Scientist: The site on this bacterial KTSC domain-containing protein is mostly loops, with tryptophans lying among acidic and basic side chains. How does an antibody Fv cover those rings while satisfying the charges and backbone groups around them?

The target is: MEQIINGLKYDTERAALVATDRWWDGQNFERNGRNTYLYRTKAGRFFVHRTSLRQGERDHIEPVSPDDARQYYEDLPEHEMTYAEAFGDEAPEA

The starting Fv is: VH: EVQLVESGGGVVQPGGSLRLSCVASGFTFSKTDMNWVRQAPGKGLEWVAFVRYKGGNKYYAESVRGRFTISRDDSKNTVFLQMDSLRPEDTAIYYCAKFPERDGGTKTQRYFDHWGQGTLVTVSS VL: QSALTQPASVSGSPGQSITISCTGTSSDIEKYGHWSWYRQHPGEAPKAIIFDVSKRPSGISNRFSGSKFGNTASLTISGLQAEDEADYYCAAQAAGTALLFGGGTKVTVL

Structure prediction before any mutation:
Amino acid sequence: MEQIINGLKYDTERAALVATDRWWDGQNFERNGRNTYLYRTKAGRFFVHRTSLRQGERDHIEPVSPDDARQYYEDLPEHEMTYAEAFGDEAPEA
Amino acid sequence: EVQLVESGGGVVQPGGSLRLSCVASGFTFSKTDMNWVRQAPGKGLEWVAFVRYKGGNKYYAESVRGRFTISRDDSKNTVFLQMDSLRPEDTAIYYCAKFPERDGGTKTQRYFDHWGQGTLVTVSS
Amino acid sequence: QSALTQPASVSGSPGQSITISCTGTSSDIEKYGHWSWYRQHPGEAPKAIIFDVSKRPSGISNRFSGSKFGNTASLTISGLQAEDEADYYCAAQAAGTALLFGGGTKVTVL
Repeated sequence: MEQIINGLKYDTERAALVATDRWWDGQNFERNGRNTYLYRTKAGRFFVHRTSLRQGERDHIEPVSPDDARQYYEDLPEHEMTYAEAFGDEAPEA
Repeated sequence: EVQLVESGGGVVQPGGSLRLSCVASGFTFSKTDMNWVRQAPGKGLEWVAFVRYKGGNKYYAESVRGRFTISRDDSKNTVFLQMDSLRPEDTAIYYCAKFPERDGGTKTQRYFDHWGQGTLVTVSS
Repeated sequence: QSALTQPASVSGSPGQSITISCTGTSSDIEKYGHWSWYRQHPGEAPKAIIFDVSKRPSGISNRFSGSKFGNTASLTISGLQAEDEADYYCAAQAAGTALLFGGGTKVTVL
């Protein structure tokens, strides 16, 4: 999916997947057919791609701040990158 | 020292029910995705069910969806498989298997790094 | 659902190398990129020997190596020994499963 938002091109096929809640079971009963994908562009910007298998709902792209992207990383259960790979630093120890 | 010990297998008639248990030790259970994998006599391996760490998402093979329920009790380091409406095709050794422990800042890994010895379920009249 | 195809059997003599193939029919398996291999001796539980295409778990001999080319993963056992006689299963992420298993390959040491 590709979309221009505020003069910037966001493309799920060119960006790196960072984190997701996707589970491919053909029907996605556990999330009512909806998935969330956190991406990082080559320029280091973050966006979320929301998908739905439900009729009447549309897929869309939402650019997000780095702070919101860190929150998505914490909340989304599947990670395709380490925290340091995604954000350029380690998560601080508590 | 990782151990996964399955129990609850046995012989049951078609249409019957069984509940399997798997008691875990030697790792942080609450940070670990748990799975059931079965093997029919003389056949290959088939993934059956998954439960995400901390009682999160649950997923099932199509062959068992609607009949089997996976659950976990993190206070007892135990994962369960409730099997209802059993059929002869469900006859298998049922293994408890784990994915590697999660660290919130690492890549998610998907391979079964440890397995139990299995418990036999036989469905026959 | 997508199949992973393995040869039914492979044989070799002690000291030789053998290779077991595992071929997926779906590009979805390539997209996920997570291939693993399991060894099962008769009457025992499976044991992971390769993960993430080519990585060995701790305690697994470097005689076991893994690779991937296109939709085909390969397990190579070098310096074949009698204890390597077992069933070997590949697995990969696929639609509808946590991991999809191949049908298994029986390795015989002659």

Colleague: Every structure and binding effect here is computed rather than measured, however plausible it seems. Numbering runs sequentially along each chain. At the start, VH Trp47, Phe50 and Tyr59 gather around target Trp23, while CDR-H3, the third VH binding loop, follows the target from Pro77 to Tyr83. Each design is compared with the template, the best one so far.

Scientist: What comes of VH Arg102→Trp + Thr106→Leu? Arg102 forms a salt bridge with target Glu78 and hydrogen-bonds to the backbone of target Pro77, while the Thr106 backbone bonds to target His79.

Colleague: That design is far inferior by the score. It has no reliable placement on the target, so its contacts are unknown. Losing a positive charge beside a glutamate may hurt, but the substitutions cannot be separated.

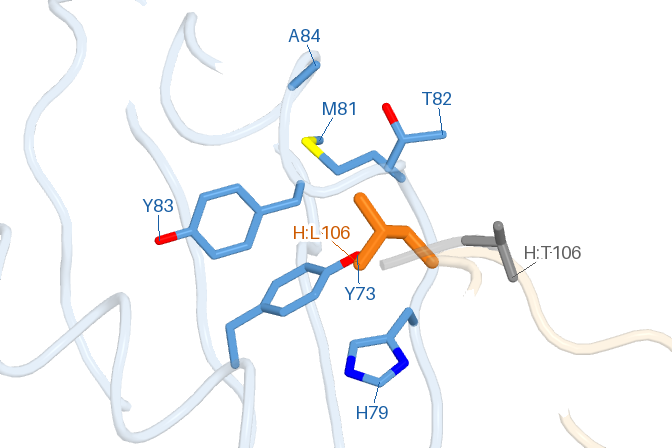
VH Thr106→Leu near target His79, Met81 and Tyr83, with the old side chain gray, the new one orange and target residues blue. Each close-up shows one of several predicted models, with close polar atoms joined by dashes; the text counts only contacts that most of the models share.

Scientist: And VH Gly104→Lys? The glycine backbone hydrogen-bonds to target His79.

Colleague: By the score it is level with the template, which stays. Lysine finds no lasting partner on the target, suggesting that the original bond is dispensable.

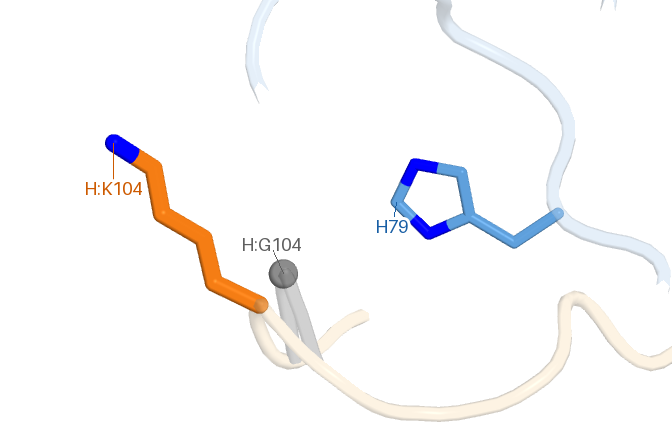
VH Gly104→Lys beside target His79.

Scientist: VH Thr108 rests against target Glu78 and bonds to the target His79 backbone through both its backbone and its hydroxyl. What about Thr108→Val?

Colleague: It is inferior by the score, and its binding geometry is uncertain. Valine has nearly the shape of threonine but no hydroxyl, so that hydrogen bond probably matters.

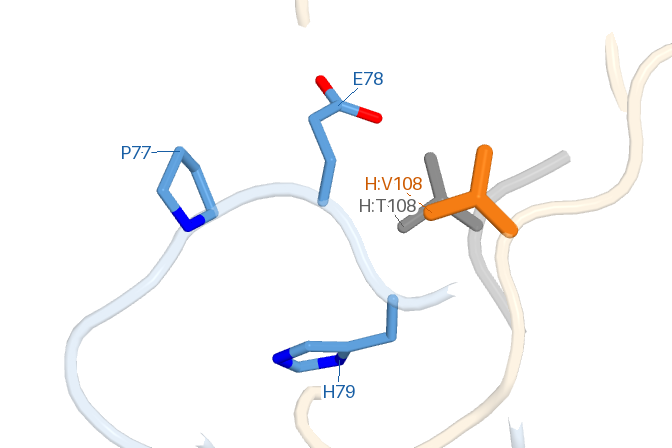
VH Thr108→Val with target Pro77, Glu78 and His79.

Scientist: How does VH Lys107→Phe fare? The lysine lies against target Glu80.

Colleague: The result is inferior by the score, with no dependable contacts to inspect. An uncharged ring presumably suits this acidic neighbor less than a flexible cation does.

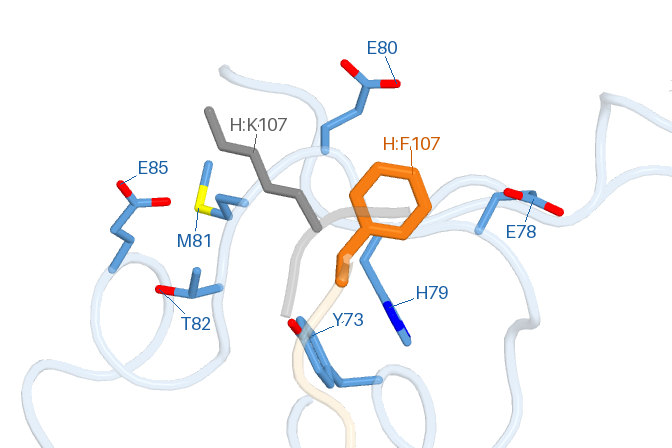
VH Lys107→Phe near target Glu80, Met81 and Thr82.

Scientist: VH Gly105 bonds backbone to backbone with target Tyr83. What does Gly105→Asp do?

Colleague: The score is essentially unchanged, and the template keeps glycine. The bond survives, probably because it needs no particular side chain. Elsewhere, VH Arg52 comes close to the similarly charged target Arg31.

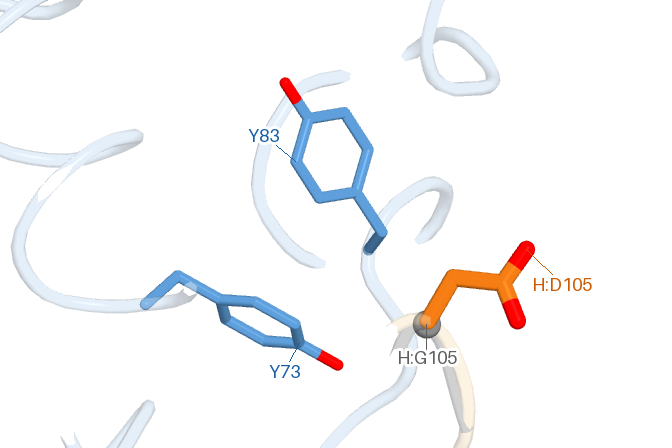
VH Gly105→Asp with target Tyr73 and Tyr83.

Scientist: Consider VH Gly104→Ala + VH Gly105→Ser + VH Arg110→Gly + VL Gly96→Trp. The original glycines bond through their backbones to target His79, Tyr83 and Trp24, respectively, and Arg110 pairs with target Glu78.

Colleague: This combination is far inferior by the score and cannot be placed with confidence. Removing the salt bridge or crowding a tryptophan into a glycine's space could each be responsible.

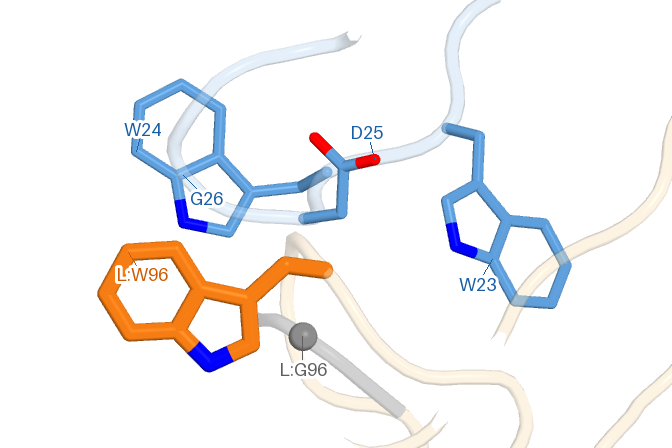
VL Gly96→Trp laid onto the template's pose, near target Trp23, Trp24 and Asp25.

Scientist: What about VH Phe50→Met + Tyr59→Arg? Both rings contact target Trp23, and Tyr59 also hydrogen-bonds to target Arg31.

Colleague: By the score, the pair is inferior. No trustworthy arrangement emerges, but the tryptophan may prefer aromatic neighbors, and target Arg31 could repel the new arginine.

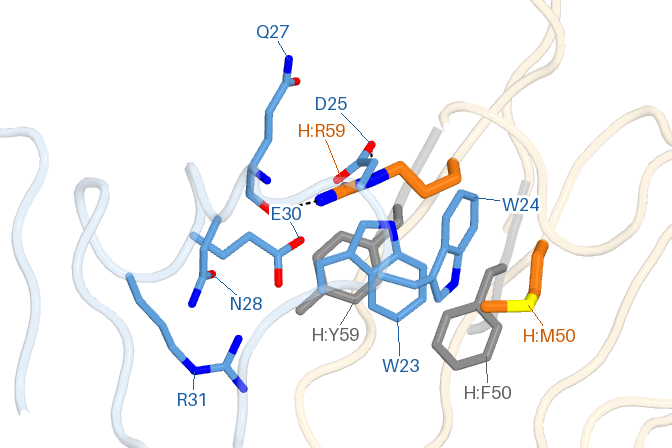
VH Phe50→Met + Tyr59→Arg near target Trp23, Glu30 and Arg31.

Scientist: And VH Arg102→Lys + Lys107→Arg? Arg102 engages target Pro77 and Glu78, while Lys107 leans on target Glu80.

Colleague: That design is superior by the score and becomes the template. VH Lys102 keeps the bond to the target Pro77 backbone but lacks the salt bridge. VH Arg107 bonds to the backbone of target Glu80 and lies along that residue, Met81 and Thr82. Meanwhile, VH Arg110 gains contact with target Trp24, and VH Gly104 loses its bond to target His79. Arginine's longer reach and broad hydrogen-bonding tip at 107 may explain the gain, though neither substitution appears alone.

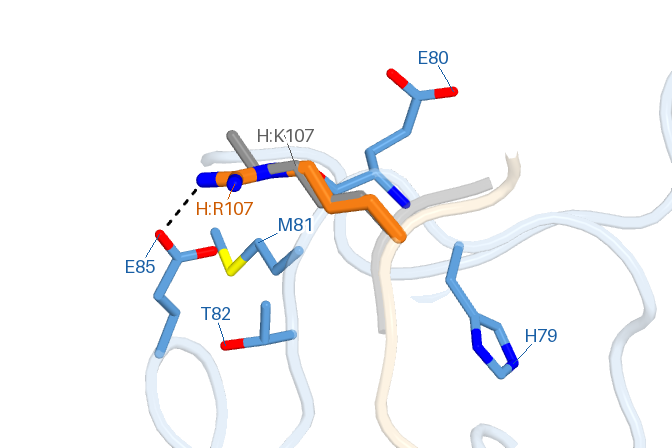
VH Lys107→Arg with target Glu80, Met81 and Thr82.

Scientist: What follows from VH Phe50→Leu + VH Arg110→Ile + VL Ala95→Ser + VL Thr97→Val? Phe50 now contacts target Trp23 and Trp24, and Arg110 meets target Trp24 and Glu78. Ala95 grazes target Asp25, and Thr97 grazes both tryptophans.

Colleague: It is inferior by the score. VH Leu50 and VL Val97 only brush target Trp23, as VL Ser95 does target Trp24. VH Ile110 touches target Glu78 without pairing charges, and VH Arg107 loses target Met81. Thinner aromatic packing and the missing salt bridge are plausible causes.

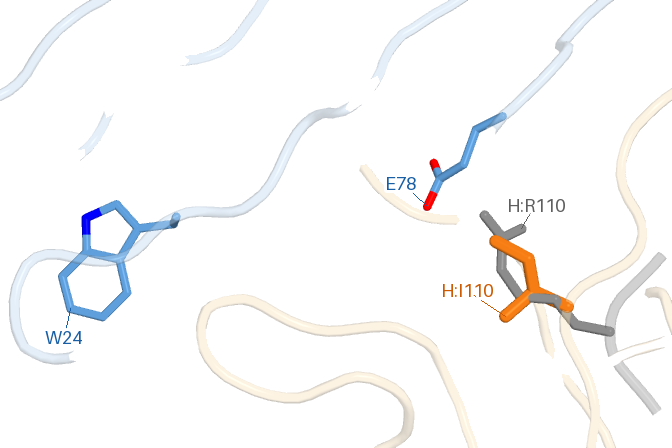
VH Arg110→Ile with target Trp24 and Glu78.

Scientist: Take VH Lys102→Arg + VH Arg107→Leu + VL Gln93→Leu + VL Gly96→Ser. Lys102 bonds to target Pro77, and Arg107 spans target Glu80 to Thr82. Gln93 sits against target Trp24, while Gly96 skims target Trp23 and Asp25.

Colleague: By the score this is far inferior, and its position on the target is unresolved. Arginine at VH 102 already fits the starting interface, so suspicion falls more on the other substitutions, including a leucine at VH 107 whose side chain cannot hydrogen-bond.

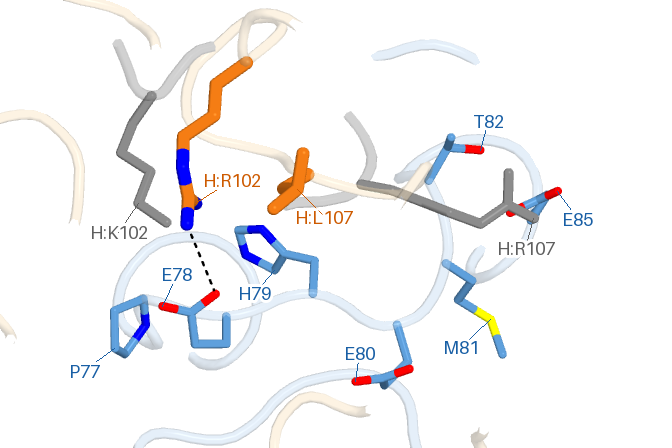
VH Lys102→Arg + Arg107→Leu along target Pro77 to Thr82.

Scientist: How about VH Arg52→Gly + Tyr59→Glu + Lys102→Pro + Arg110→Tyr? Both arginines pair with target Glu78. Arg52 also bonds to the backbones of target Asp21 and Arg22 and, like Lys102, meets target Pro77. Tyr59 contacts target Trp23 and Glu30, and Arg110 touches target Trp24.

Colleague: The design is far inferior by the score, with no credible docking. It strips positive charge from around target Glu78 and adds an acid near target Glu30, both likely costs. Proline might also distort the loop.

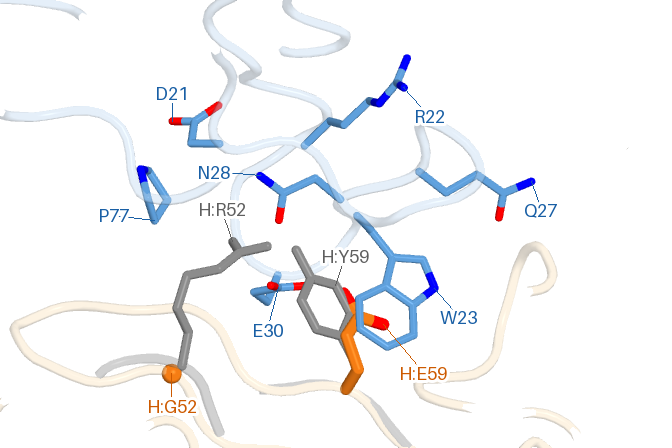
VH Arg52→Gly + Tyr59→Glu laid onto the template's pose, near target Asp21, Arg22, Trp23 and Glu30.

Scientist: And VH Arg52→His + VH Lys58→Leu + VL Thr97→Ala + VL Ala98→Lys? Arg52 has those same partners, Lys58 grazes target Glu30, Thr97 brushes the target tryptophans, and Ala98 rests on target Trp24.

Colleague: This too is far inferior by the score, and its contacts cannot be read reliably. Histidine is shorter than arginine and mostly neutral, so it probably cannot maintain that network, although the other substitutions may contribute.

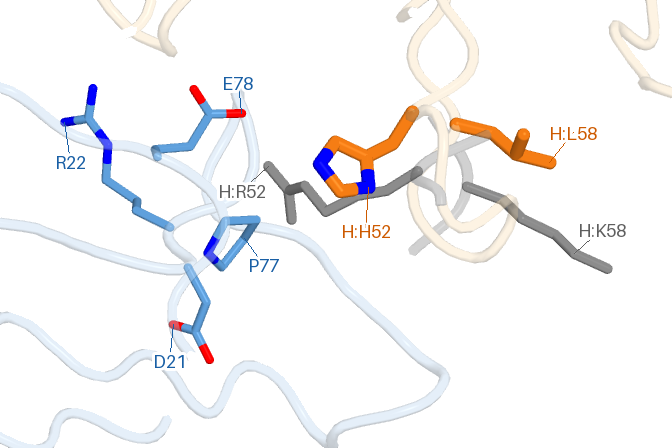
VH Arg52→His + Lys58→Leu with target Asp21, Arg22, Pro77 and Glu78.

Scientist: What happens with VH Phe50→Lys + Thr106→Ile? Phe50 lies against both target tryptophans, and the Thr106 backbone bonds to target His79.

Colleague: It comes out far inferior by the score, without a settled binding mode. Burying a charge in place of a ring could be costly. Still, both designs with a hydrophobic replacement at VH 106 fare badly, so that position may share the blame.

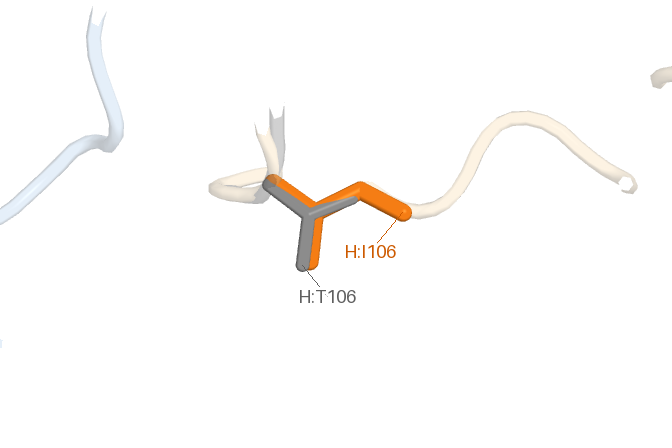
VH Thr106→Ile, with no target residue near enough to be drawn.

Scientist: What about VH Gly105→Arg, where the backbone bonds to target Tyr83?

Colleague: It roughly ties by the score, so the template stands. Arginine keeps that bond, adds one from its backbone to target Tyr73, and touches target Ala91. However, VH Tyr59 loses target Glu30, and VL Ala98 loses target Trp24. These changes may cancel, or the side chain here may matter little.

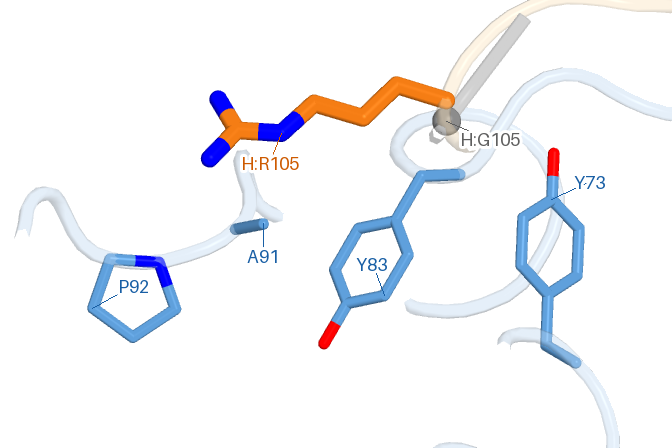
VH Gly105→Arg with target Tyr73, Tyr83 and Ala91.

Scientist: Consider VH Asn57→Gln + VL Ala95→Leu + VL Gly96→Asp + VL Ala98→Gln. Ala98 rests on target Trp24. The others make glancing contact: Asn57 with target Asp21 and Arg31, Ala95 with target Asp25, and Gly96 with target Trp23 and Asp25.

Colleague: By the score it is superior, and all four substitutions enter the template. The Fv shifts on the target, and VH Gln57 meets target Glu30. VL Leu95 nestles against target Leu17, with its backbone bonding to target Arg22. VL Asp96 only skims target Arg22 and Trp24, while VL Gln98 stays against that tryptophan.

Elsewhere, VH Tyr59 reaches target Asp25 and bonds to target Arg31, and VH Arg65 bonds to the target Asp25 backbone. VH Arg110 and VL Gln93 both leave target Trp24. The hydrophobic contact between leucines may help, but the gain belongs to the whole set.

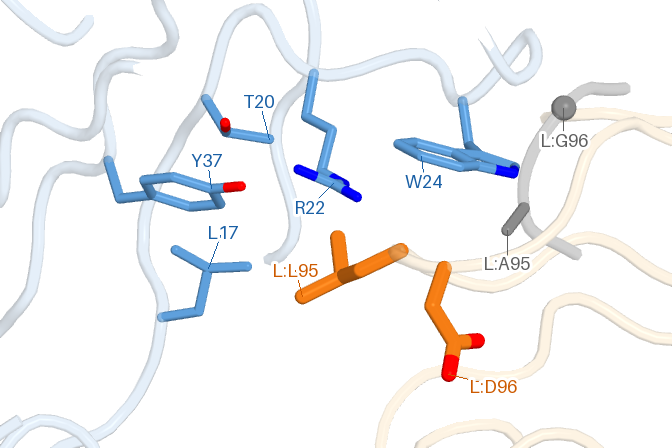
VL Ala95→Leu + Gly96→Asp, with the old binder laid onto the new pose, near target Leu17, Arg22 and Trp24.

Scientist: And VH Gly104→Pro? That glycine now has no consistent target partner.

Colleague: The design is superior by the score and becomes the template. Proline has no consistent partner either. VH Lys102 moves its hydrogen bond from target Pro77 to His79, and VH Thr106 loses its bond to that histidine. These contacts do not clearly explain the gain; proline may stiffen the loop in a useful shape.

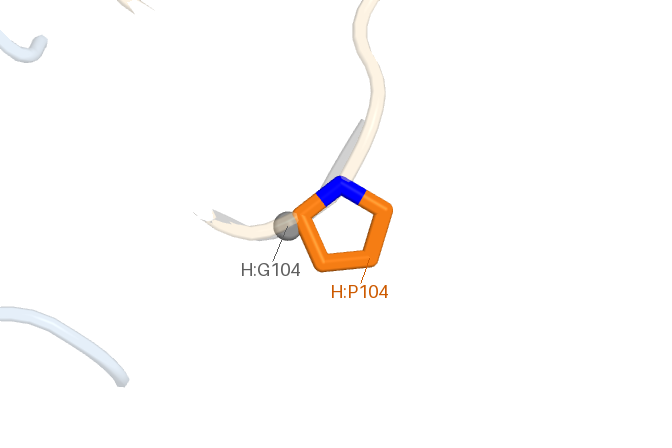
VH Gly104→Pro, with no target residue near enough to be drawn.

Scientist: Which design is best overall?

Colleague: This template, which is far superior to the start by the score and has a confidently predicted interface. It carries VH Asn57→Gln + Arg102→Lys + Gly104→Pro + Lys107→Arg and VL Ala95→Leu + Gly96→Asp + Ala98→Gln.

Its sequence is: VH: EVQLVESGGGVVQPGGSLRLSCVASGFTFSKTDMNWVRQAPGKGLEWVAFVRYKGGQKYYAESVRGRFTISRDDSKNTVFLQMDSLRPEDTAIYYCAKFPEKDPGTRTQRYFDHWGQGTLVTVSS VL: QSALTQPASVSGSPGQSITISCTGTSSDIEKYGHWSWYRQHPGEAPKAIIFDVSKRPSGISNRFSGSKFGNTASLTISGLQAEDEADYYCAAQALDTQLLFGGGTKVTVL

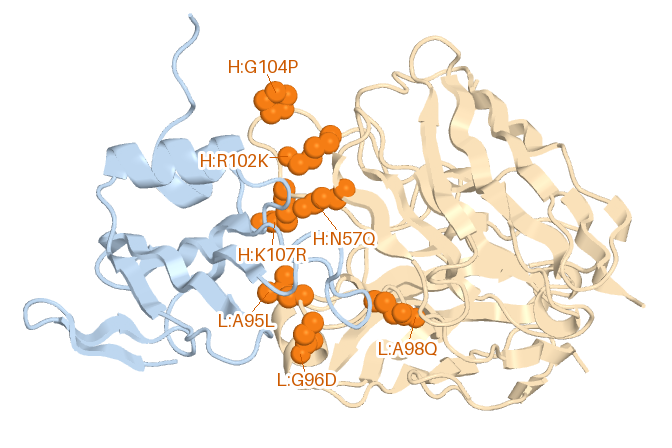
The final complex, with the target pale blue, the binder pale orange and side chains that differ from the start as orange spheres.

Scientist: So what does this target want from a binder?

Colleague: The predictions favor aromatic rings around target Trp23, supplied by VH Trp47, Phe50, Tyr59 and Phe99, and positive charge at target Glu78, supplied by VH Arg52 and Arg110. They also favor hydrogen-bond donors along target His79 and Glu80, namely VH Lys102, Arg107 and the hydroxyl of Thr108. Proline suits VH 104, while VH 105 holds target Tyr83 through its backbone and tolerates either charge. In VL, Leu95 against target Leu17 and Gln98 against target Trp24 are favored as part of a group.

The clearest things to avoid for predicted binding are valine at VH 108 and phenylalanine at VH 107. The combined substitutions also argue, less directly, against removing the rings around target Trp23 or the VH Arg52 and Arg110 charges facing target Glu78.